# A nanobody against a ubiquinol-cytochrome c reductase iron-sulfur subunit

The starting design was a nanobody set against a surface of loops and short helices on the iron-sulfur subunit of ubiquinol-cytochrome c reductase from Hyphomicrobiales. All structures and outcomes described here were computed from models of the interface, not measured.

Target sequence: MHNSETDTGHFVQTSATRRDFLYVATGVMATVGTAAAFWPLIVSMRLSADIGAVATVEIDLSSIEAGQRVTIQWRGTPVFITHRTETLIEQARSDDTNPALIDPEPDNARTQRPAWLVVIRVCTHLGCIPLGQQDTDPRGPYGGWFCSCHGSIYDSAGRVRKGPAPRNLDVPPYAFLDELTIRIG

Starting nanobody: QVQLVESGGGLVQAGGSLRLSCAASGFTISTVDSYWYRQAPGKEREWVAAIYYKDGKTRYADSVKGRFTISRDNAKNTVYLQMNSLKPEDTAVYYCNVLIDESPLISYNYWGQGTQVTVSA

Backbone model:
Amino acid sequence: MHNSETDTGHFVQTSATRRDFLYVATGVMATVGTAAAFWPLIVSMRLSADIGAVATVEIDLSSIEAGQRVTIQWRGTPVFITHRTETLIEQARSDDTNPALIDPEPDNARTQRPAWLVVIRVCTHLGCIPLGQQDTDPRGPYGGWFCSCHGSIYDSAGRVRKGPAPRNLDVPPYAFLDELTIRIG
Amino acid sequence: QVQLVESGGGLVQAGGSLRLSCAASGFTISTVDSYWYRQAPGKEREWVAAIYYKDGKTRYADSVKGRFTISRDNAKNTVYLQMNSLKPEDTAVYYCNVLIDESPLISYNYWGQGTQVTVSA
Repeated sequence: MHNSETDTGHFVQTSATRRDFLYVATGVMATVGTAAAFWPLIVSMRLSADIGAVATVEIDLSSIEAGQRVTIQWRGTPVFITHRTETLIEQARSDDTNPALIDPEPDNARTQRPAWLVVIRVCTHLGCIPLGQQDTDPRGPYGGWFCSCHGSIYDSAGRVRKGPAPRNLDVPPYAFLDELTIRIG
Repeated sequence: QVQLVESGGGLVQAGGSLRLSCAASGFTISTVDSYWYRQAPGKEREWVAAIYYKDGKTRYADSVKGRFTISRDNAKNTVYLQMNSLKPEDTAVYYCNVLIDESPLISYNYWGQGTQVTVSA
């Protein structure tokens, strides 16, 4: 029996081995923790590079049926893509000469193909998000969008019909790559 | 084959006038709405004027109201843009445009090659 009552099993001698293990374990944990702390920075640099390379987005229109409205993100900005019904297209065209247009602009200047309206989903008054994506959303009386912040109303070409918004919803730069694919940006 | 050919552009001093012409072929202008657009260097193309075939109404961008007049001659199959009181900011390539319905759900815009208008100070 080499352990006296003053040198019991709590003896510090075995703790030298525990101390060595703790140093190794601490070093391993510190290394893992340091690597884990830098991982988000590395991923962040990749995301920044990817963001800088992606000034455009390509959208497949084939799943968007007539009457549907979808929202996509482009450069952190919401964009409406609307597959307009024939009724809404005709109403928009017939309203080109309507003296009630606050910011007069023909439907032809706002669309490249009448069936597809592409507009920035940001109210031109103070930057609220217009409602009208779901069939149950308020859309105002012109088949378009309603901004609930201050009551602005847009028609089915995104043209302002009732203020306080002073101008039409913006049309982003975009192009058709084929019949059912657009590139925004 | 649908074709639009603009002409009548050129260099003019501020306060002057020009008349642009858009000769159409392959379709009849009396059956479609007609438009004029312009594109200044480094800027996006912008709408200038429209004439609607059903009622002959006209519409103008605010920047050109009272100075520009769109018209058409159905017998010549030609659309015109009379530009008066020209300003240096009117300097651009001017394009004629029509929208032709190919089917109930498919329409195409047709563009001319453009004609340059330059307004010197």

Residues are numbered sequentially along each chain, not by an antibody scheme. The binder's Tyr35 in CDR1, with framework residues Tyr37 and Trp47, covered the target's Glu105, Pro106, Asn108 and Ala109. CDR2 met the target's Asp96 and Thr97, while CDR3 reached its Arg93, Gln112 and Pro114. Each design was made from the running best and compared with it.

## The central face and its borders

The first design put leucine in place of the binder's Tyr35, which lay against the target's Pro106 and Asn108, and serine in place of Lys57, which touched the target's Thr97. Predicted binding was weaker, and no reliable pose emerged. Both side chains became smaller, so either may have given up useful packing.

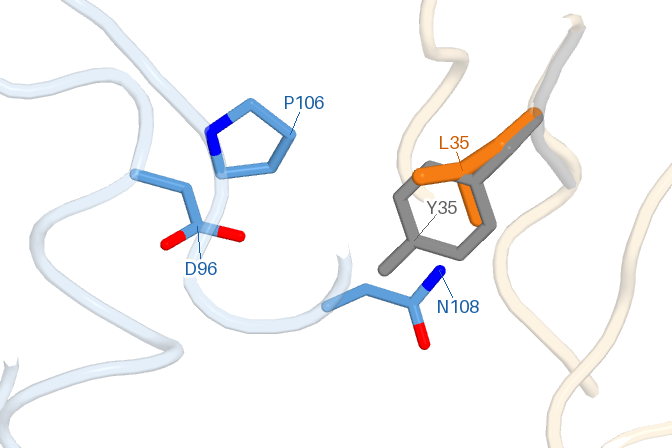
Leucine in place of Tyr35 near the target's Asp96, Pro106 and Asn108, with the old side chain gray, the new orange and target residues blue. Each close-up shows one of several predicted models, with close polar atoms joined by dashes; the text goes by what most predictions agree on, which may be fewer bonds.

Next, alanine alone stood in place of the binder's Tyr35, removing the ring beside the target's Pro106 and Asn108. This was a predicted loss, with the binder's position uncertain. Aromatic rings stack well on proline, and a methyl group probably could not cover the same surface.

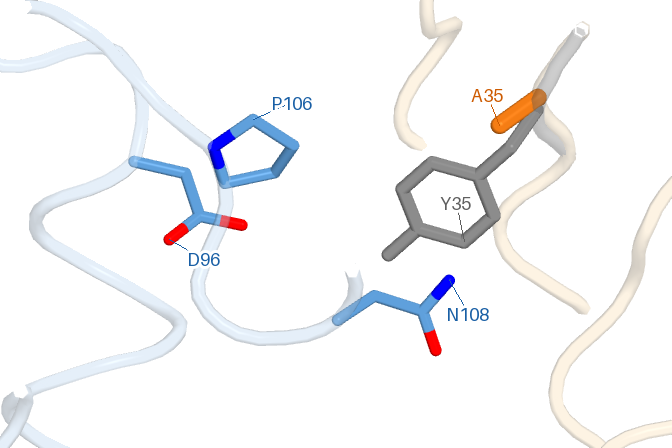
Alanine in place of Tyr35, near the target's Asp96, Pro106 and Asn108.

In CDR3, isoleucine went in place of Leu99, which rested on the target's Pro114, and glutamate in place of the binder's Tyr108, which had no steady contact. The design was predicted to bind more weakly and could not be placed with confidence. Altered branching or the added charge might have been responsible.

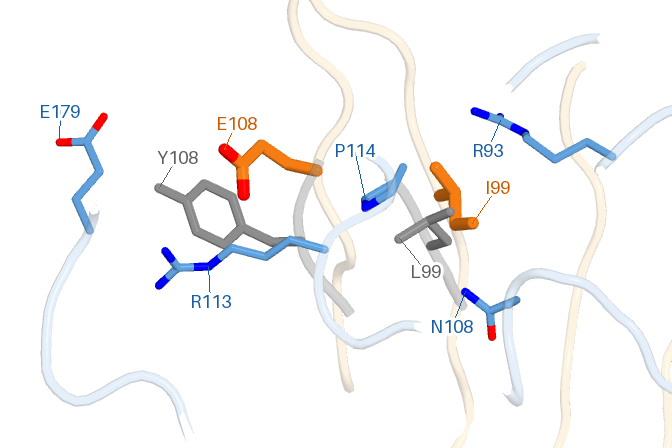
Isoleucine for Leu99 and glutamate for Tyr108, with the target's Arg93, Asn108, Arg113 and Pro114.

Another design had lysine in place of the binder's Arg59, which touched the target's Thr97 and hydrogen-bonded to its backbone. It also had histidine in place of the binder's Asn97, which grazed the target's Asn108. Predicted binding weakened, and without a trustworthy pose the two effects could not be separated. The starting design remained the running best.

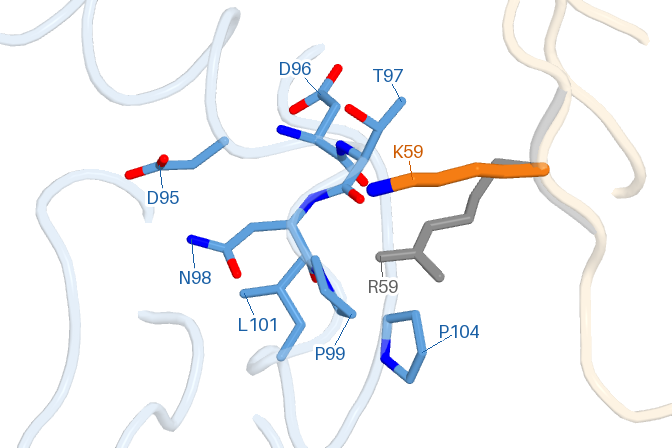
Lysine in place of Arg59, near the target's Asp96, Thr97 and Asn98.

## CDR3 and the surface beneath it

Proline was put in place of the binder's Leu105, which had no lasting contact with the target. The predicted gain was large, and this became the running best. Pro105 packed against the target's Glu86. Because proline restricts the backbone, it may also have held CDR3 in a suitable shape.

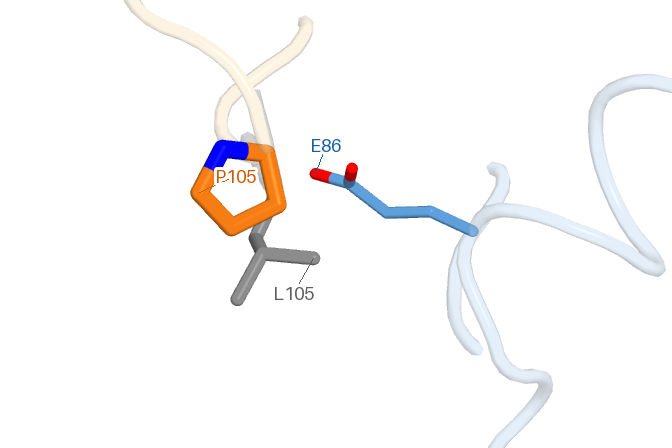
Proline in place of Leu105, beside the target's Glu86.

The following design carried glutamine in place of the binder's Lys57, which touched the target's Thr97, with phenylalanine in place of Leu99 and valine in place of Ser107, both against the target's Pro114. Predicted binding was much weaker, with no dependable pose. Added bulk around Pro114 was one possible cause.

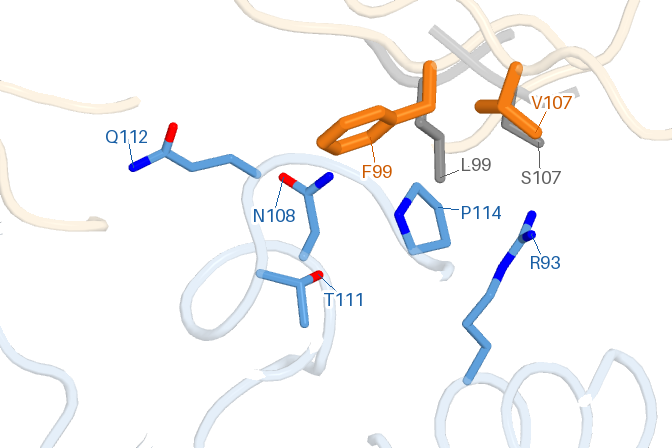
Phenylalanine for Leu99 and valine for Ser107, near the target's Gln112 and Pro114.

In the running best, the binder's Asn109 hydrogen-bonded to the target's Asn108 and to the backbone of Gln112. Alanine in place of Asn109 brought a large predicted loss, and the pose became uncertain. Alanine's side chain cannot form hydrogen bonds, so the amide had probably anchored this end of CDR3.

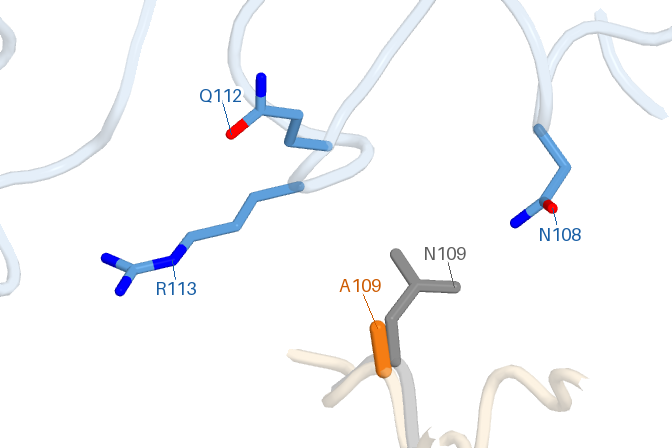
Alanine in place of Asn109, near the target's Asn108, Gln112 and Arg113.

Proline in place of Glu102, serine in place of Pro104 and threonine in place of Ile106 then changed binder residues that lacked steady target contacts. Predicted binding was stronger, and all three were carried forward. Pro102 settled against the target's Arg93, whose salt bridge passed from the binder's Asp101 to Asp33. Ser104 and Thr106 made no steady contact, while Pro105 lost its packing on the target's Glu86 and Ser107 its packing on Pro114. The loop seemed to have resettled, and no single replacement could be credited.

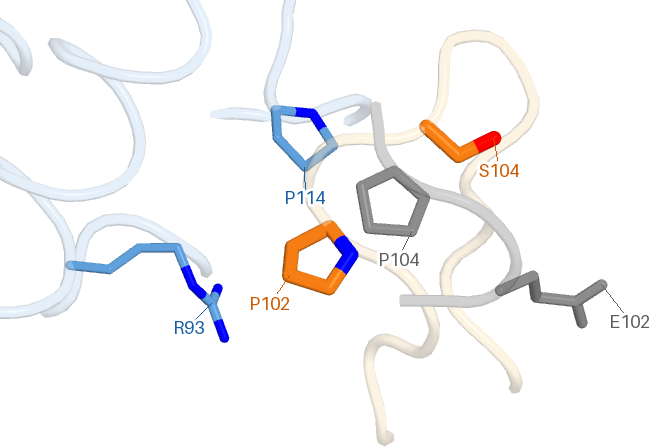
Proline for Glu102 and serine for Pro104, with the target's Arg93 and Pro114.

The next design placed leucine instead of the binder's Ser103, which brushed the target's Glu86, and glycine instead of Ser107, now only skimming the target's Pro114. A predicted gain made this the running best. Leu103 packed on the target's helix at Ile89 and Glu90, while Gly107 remained at the margin. Nonpolar contact with the helix was the likelier explanation, though the replacements came together.

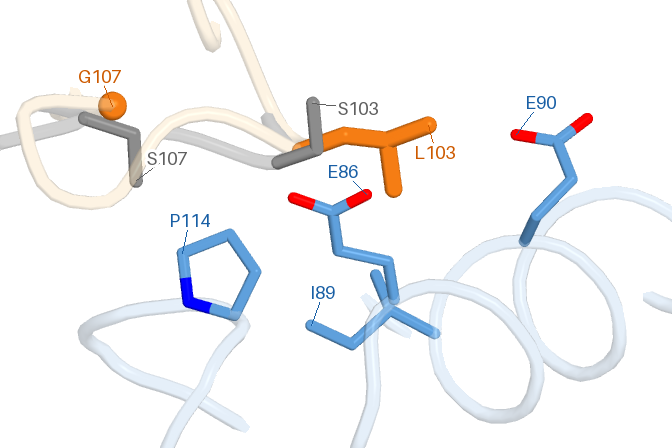
Leucine for Ser103 and glycine for Gly107's predecessor Ser107, with the target's Glu86, Ile89, Glu90 and Pro114.

Arginine was then introduced in place of both Ile100 and Thr106, binder residues with no steady target contact. Predicted binding fell sharply, and no convincing pose was found. Lost contacts did not explain this; the long, charged side chains may have disturbed the loop itself.

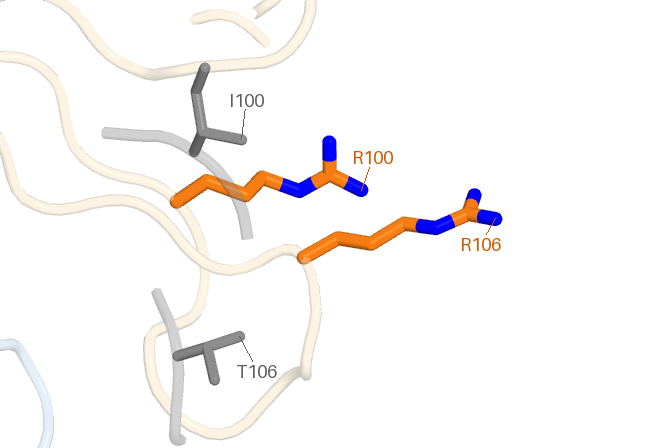
Arginine in place of both Ile100 and Thr106, with no target residue close enough to be drawn.

## Across the three binding loops

One design combined serine in place of the binder's Arg59, tryptophan in place of Leu99 and alanine in place of Leu103. The old residues touched the target at Thr97, at Pro114, and at Ile89 and Glu90, respectively. The result was a large predicted loss and an unreliable pose. Crowding at Pro114 and reduced cover of the helix were both plausible causes.

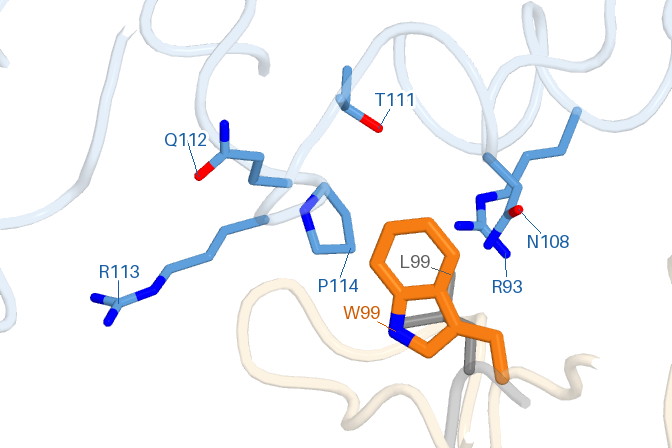
Tryptophan in place of Leu99, near the target's Arg93, Gln112 and Pro114.

Phenylalanine went in place of the binder's Tyr35, beside the target's Pro106 and Asn108. With it came histidine in place of Lys57, on the target's Thr97, and valine in place of Pro102, on the target's Arg93. Much weaker binding was predicted, with no secure placement. Keeping an aromatic ring at position 35 was not enough in this combination, although the loss could have arisen at any of the three sites.

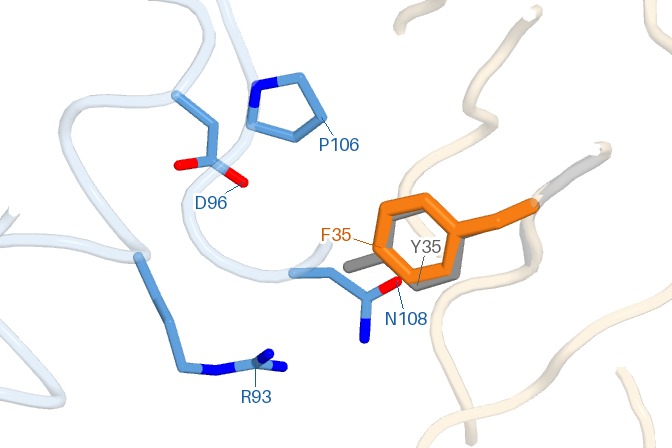
Phenylalanine in place of Tyr35, near the target's Arg93, Asp96, Pro106 and Asn108.

Glutamine in place of the binder's Asn97 lengthened a side chain that only just reached the target's Asn108. The predicted loss was large. Gln97 made the same faint contact, so the contacts offered no explanation. Histidine here had also accompanied a loss, suggesting little room for a larger residue.

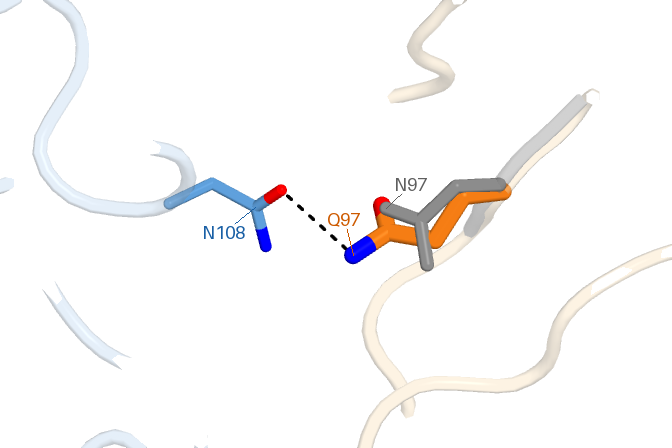
Glutamine in place of Asn97, beside the target's Asn108.

## The edges of the interface

Valine went in place of the binder's Arg59, which packed on the target's Thr97 and bonded to its backbone, and serine returned in place of Gly107, which hardly touched the target's Pro114. Predicted binding strengthened, and both replacements were kept. Val59 retained the packing without the hydrogen bond, which was evidently dispensable here. Ser107 packed on Pro114 again, a possible source of the gain.

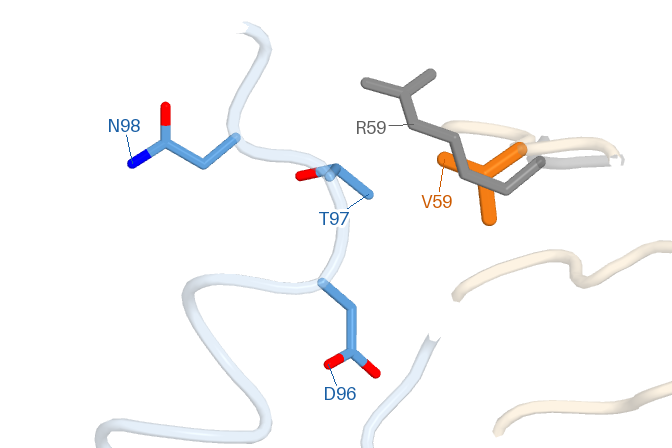
Valine in place of Arg59, near the target's Asp96, Thr97 and Asn98.

A further design restored arginine in place of the binder's Val59, on the target's Thr97. It also had alanine in place of Ser34 and serine in place of Tyr53, neither of which steadily touched the target. Predicted binding was essentially unchanged, and the running best stood. Arg59 regained its hydrogen bond, while Ala34 and Ser53 made no steady contact. Position 59 therefore appeared to accept either residue, which pointed tentatively to Ser107 for the preceding gain.

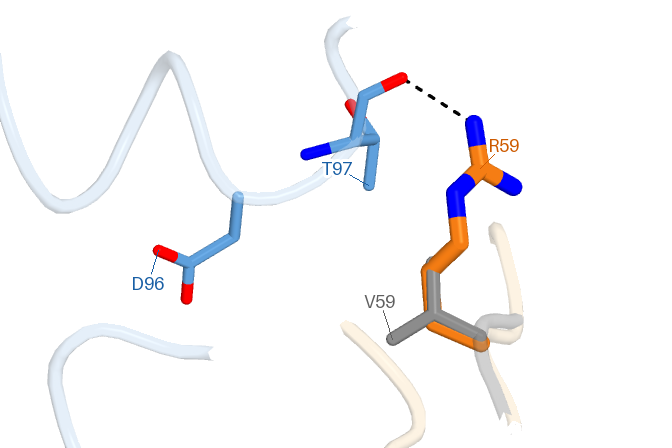
Arginine in place of Val59, near the target's Asp96 and Thr97.

By now the binder's Leu103 lay across the target's Glu86, Ile89 and Glu90. With arginine in place of Leu103, predicted binding was weaker. Arg103 touched only Glu86 and formed no salt bridge. Despite its glutamates, this patch seemed to prefer a nonpolar partner for Ile89 and the neighboring side-chain carbons.

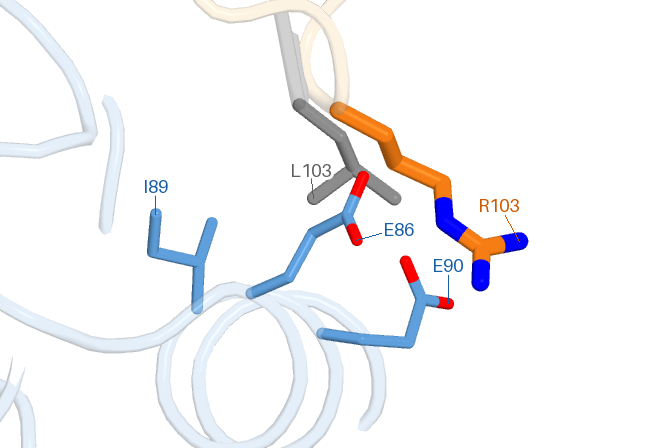
Arginine in place of Leu103, beside the target's Glu86, Ile89 and Glu90.

Arginine in place of the binder's Tyr35, on the target's Pro106 and Asn108, was paired with methionine in place of Leu99, on the target's Pro114. This gave a large predicted loss, and the binder adopted a different pose. Arg35 hydrogen-bonded to the target's Ser94 and formed a salt bridge with Asp95, while Met99 lay against the target's Pro141 and Tyr142. These contacts apparently did not compensate for the original fit.

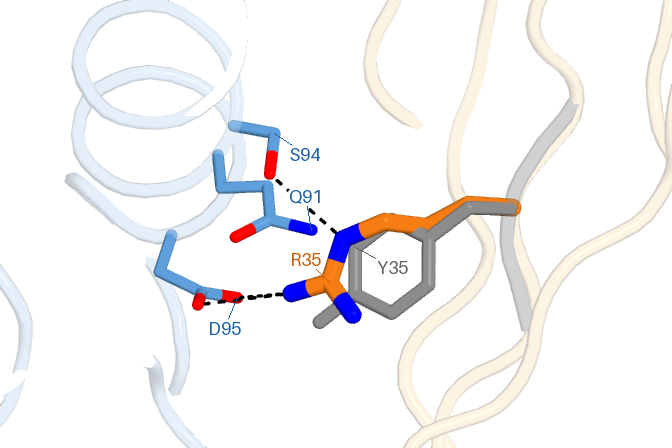
Arginine in place of Tyr35, with the target's Gln91, Ser94 and Asp95.

## What the target wants from a binder

The best design overall was the one that introduced Val59 and restored Ser107. Relative to the start, it carried Val59, Pro102, Leu103, Ser104, Pro105 and Thr106. Its interface was confidently modelled and its predicted binding much stronger.

Best design: QVQLVESGGGLVQAGGSLRLSCAASGFTISTVDSYWYRQAPGKEREWVAAIYYKDGKTVYADSVKGRFTISRDNAKNTVYLQMNSLKPEDTAVYYCNVLIDPLSPTSYNYWGQGTQVTVSA

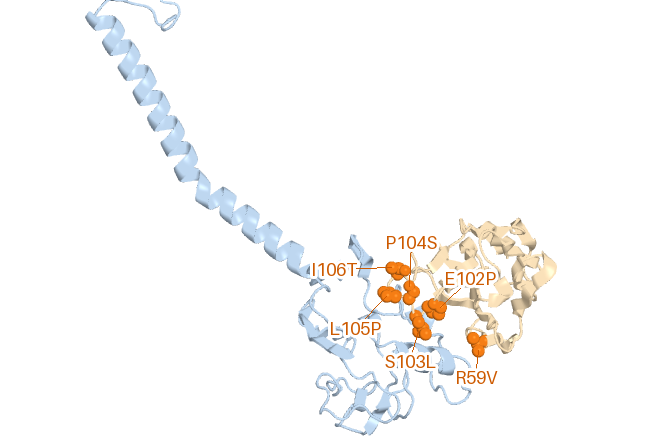
The whole final complex, with the target pale blue, the binder pale orange and side chains that differ from the start as orange spheres.

The predictions favored keeping the binder's Tyr35 over the target's Pro106 and Asn108, and its Asn109 for hydrogen bonds to the target's Asn108 and Gln112. Binder residues Tyr37, Trp47 and Tyr52 also carried the interface but were never varied. Leu99 and Ser107 suited the target's Pro114, and Lys57 its Thr97, although Leu99 and Lys57 were only changed alongside other residues. Binder position 59 accepted valine or arginine.

Along the target's helix, the models favored a nonpolar Leu103 on Ile89, with Pro102 and the acidic Asp33 meeting the target's Arg93, in a binder whose CDR3 also held Pro105. They disfavored stripping the side chains from binder positions 35 or 109, enlarging Asn97, and placing arginine at 103 or at 100 and 106 together.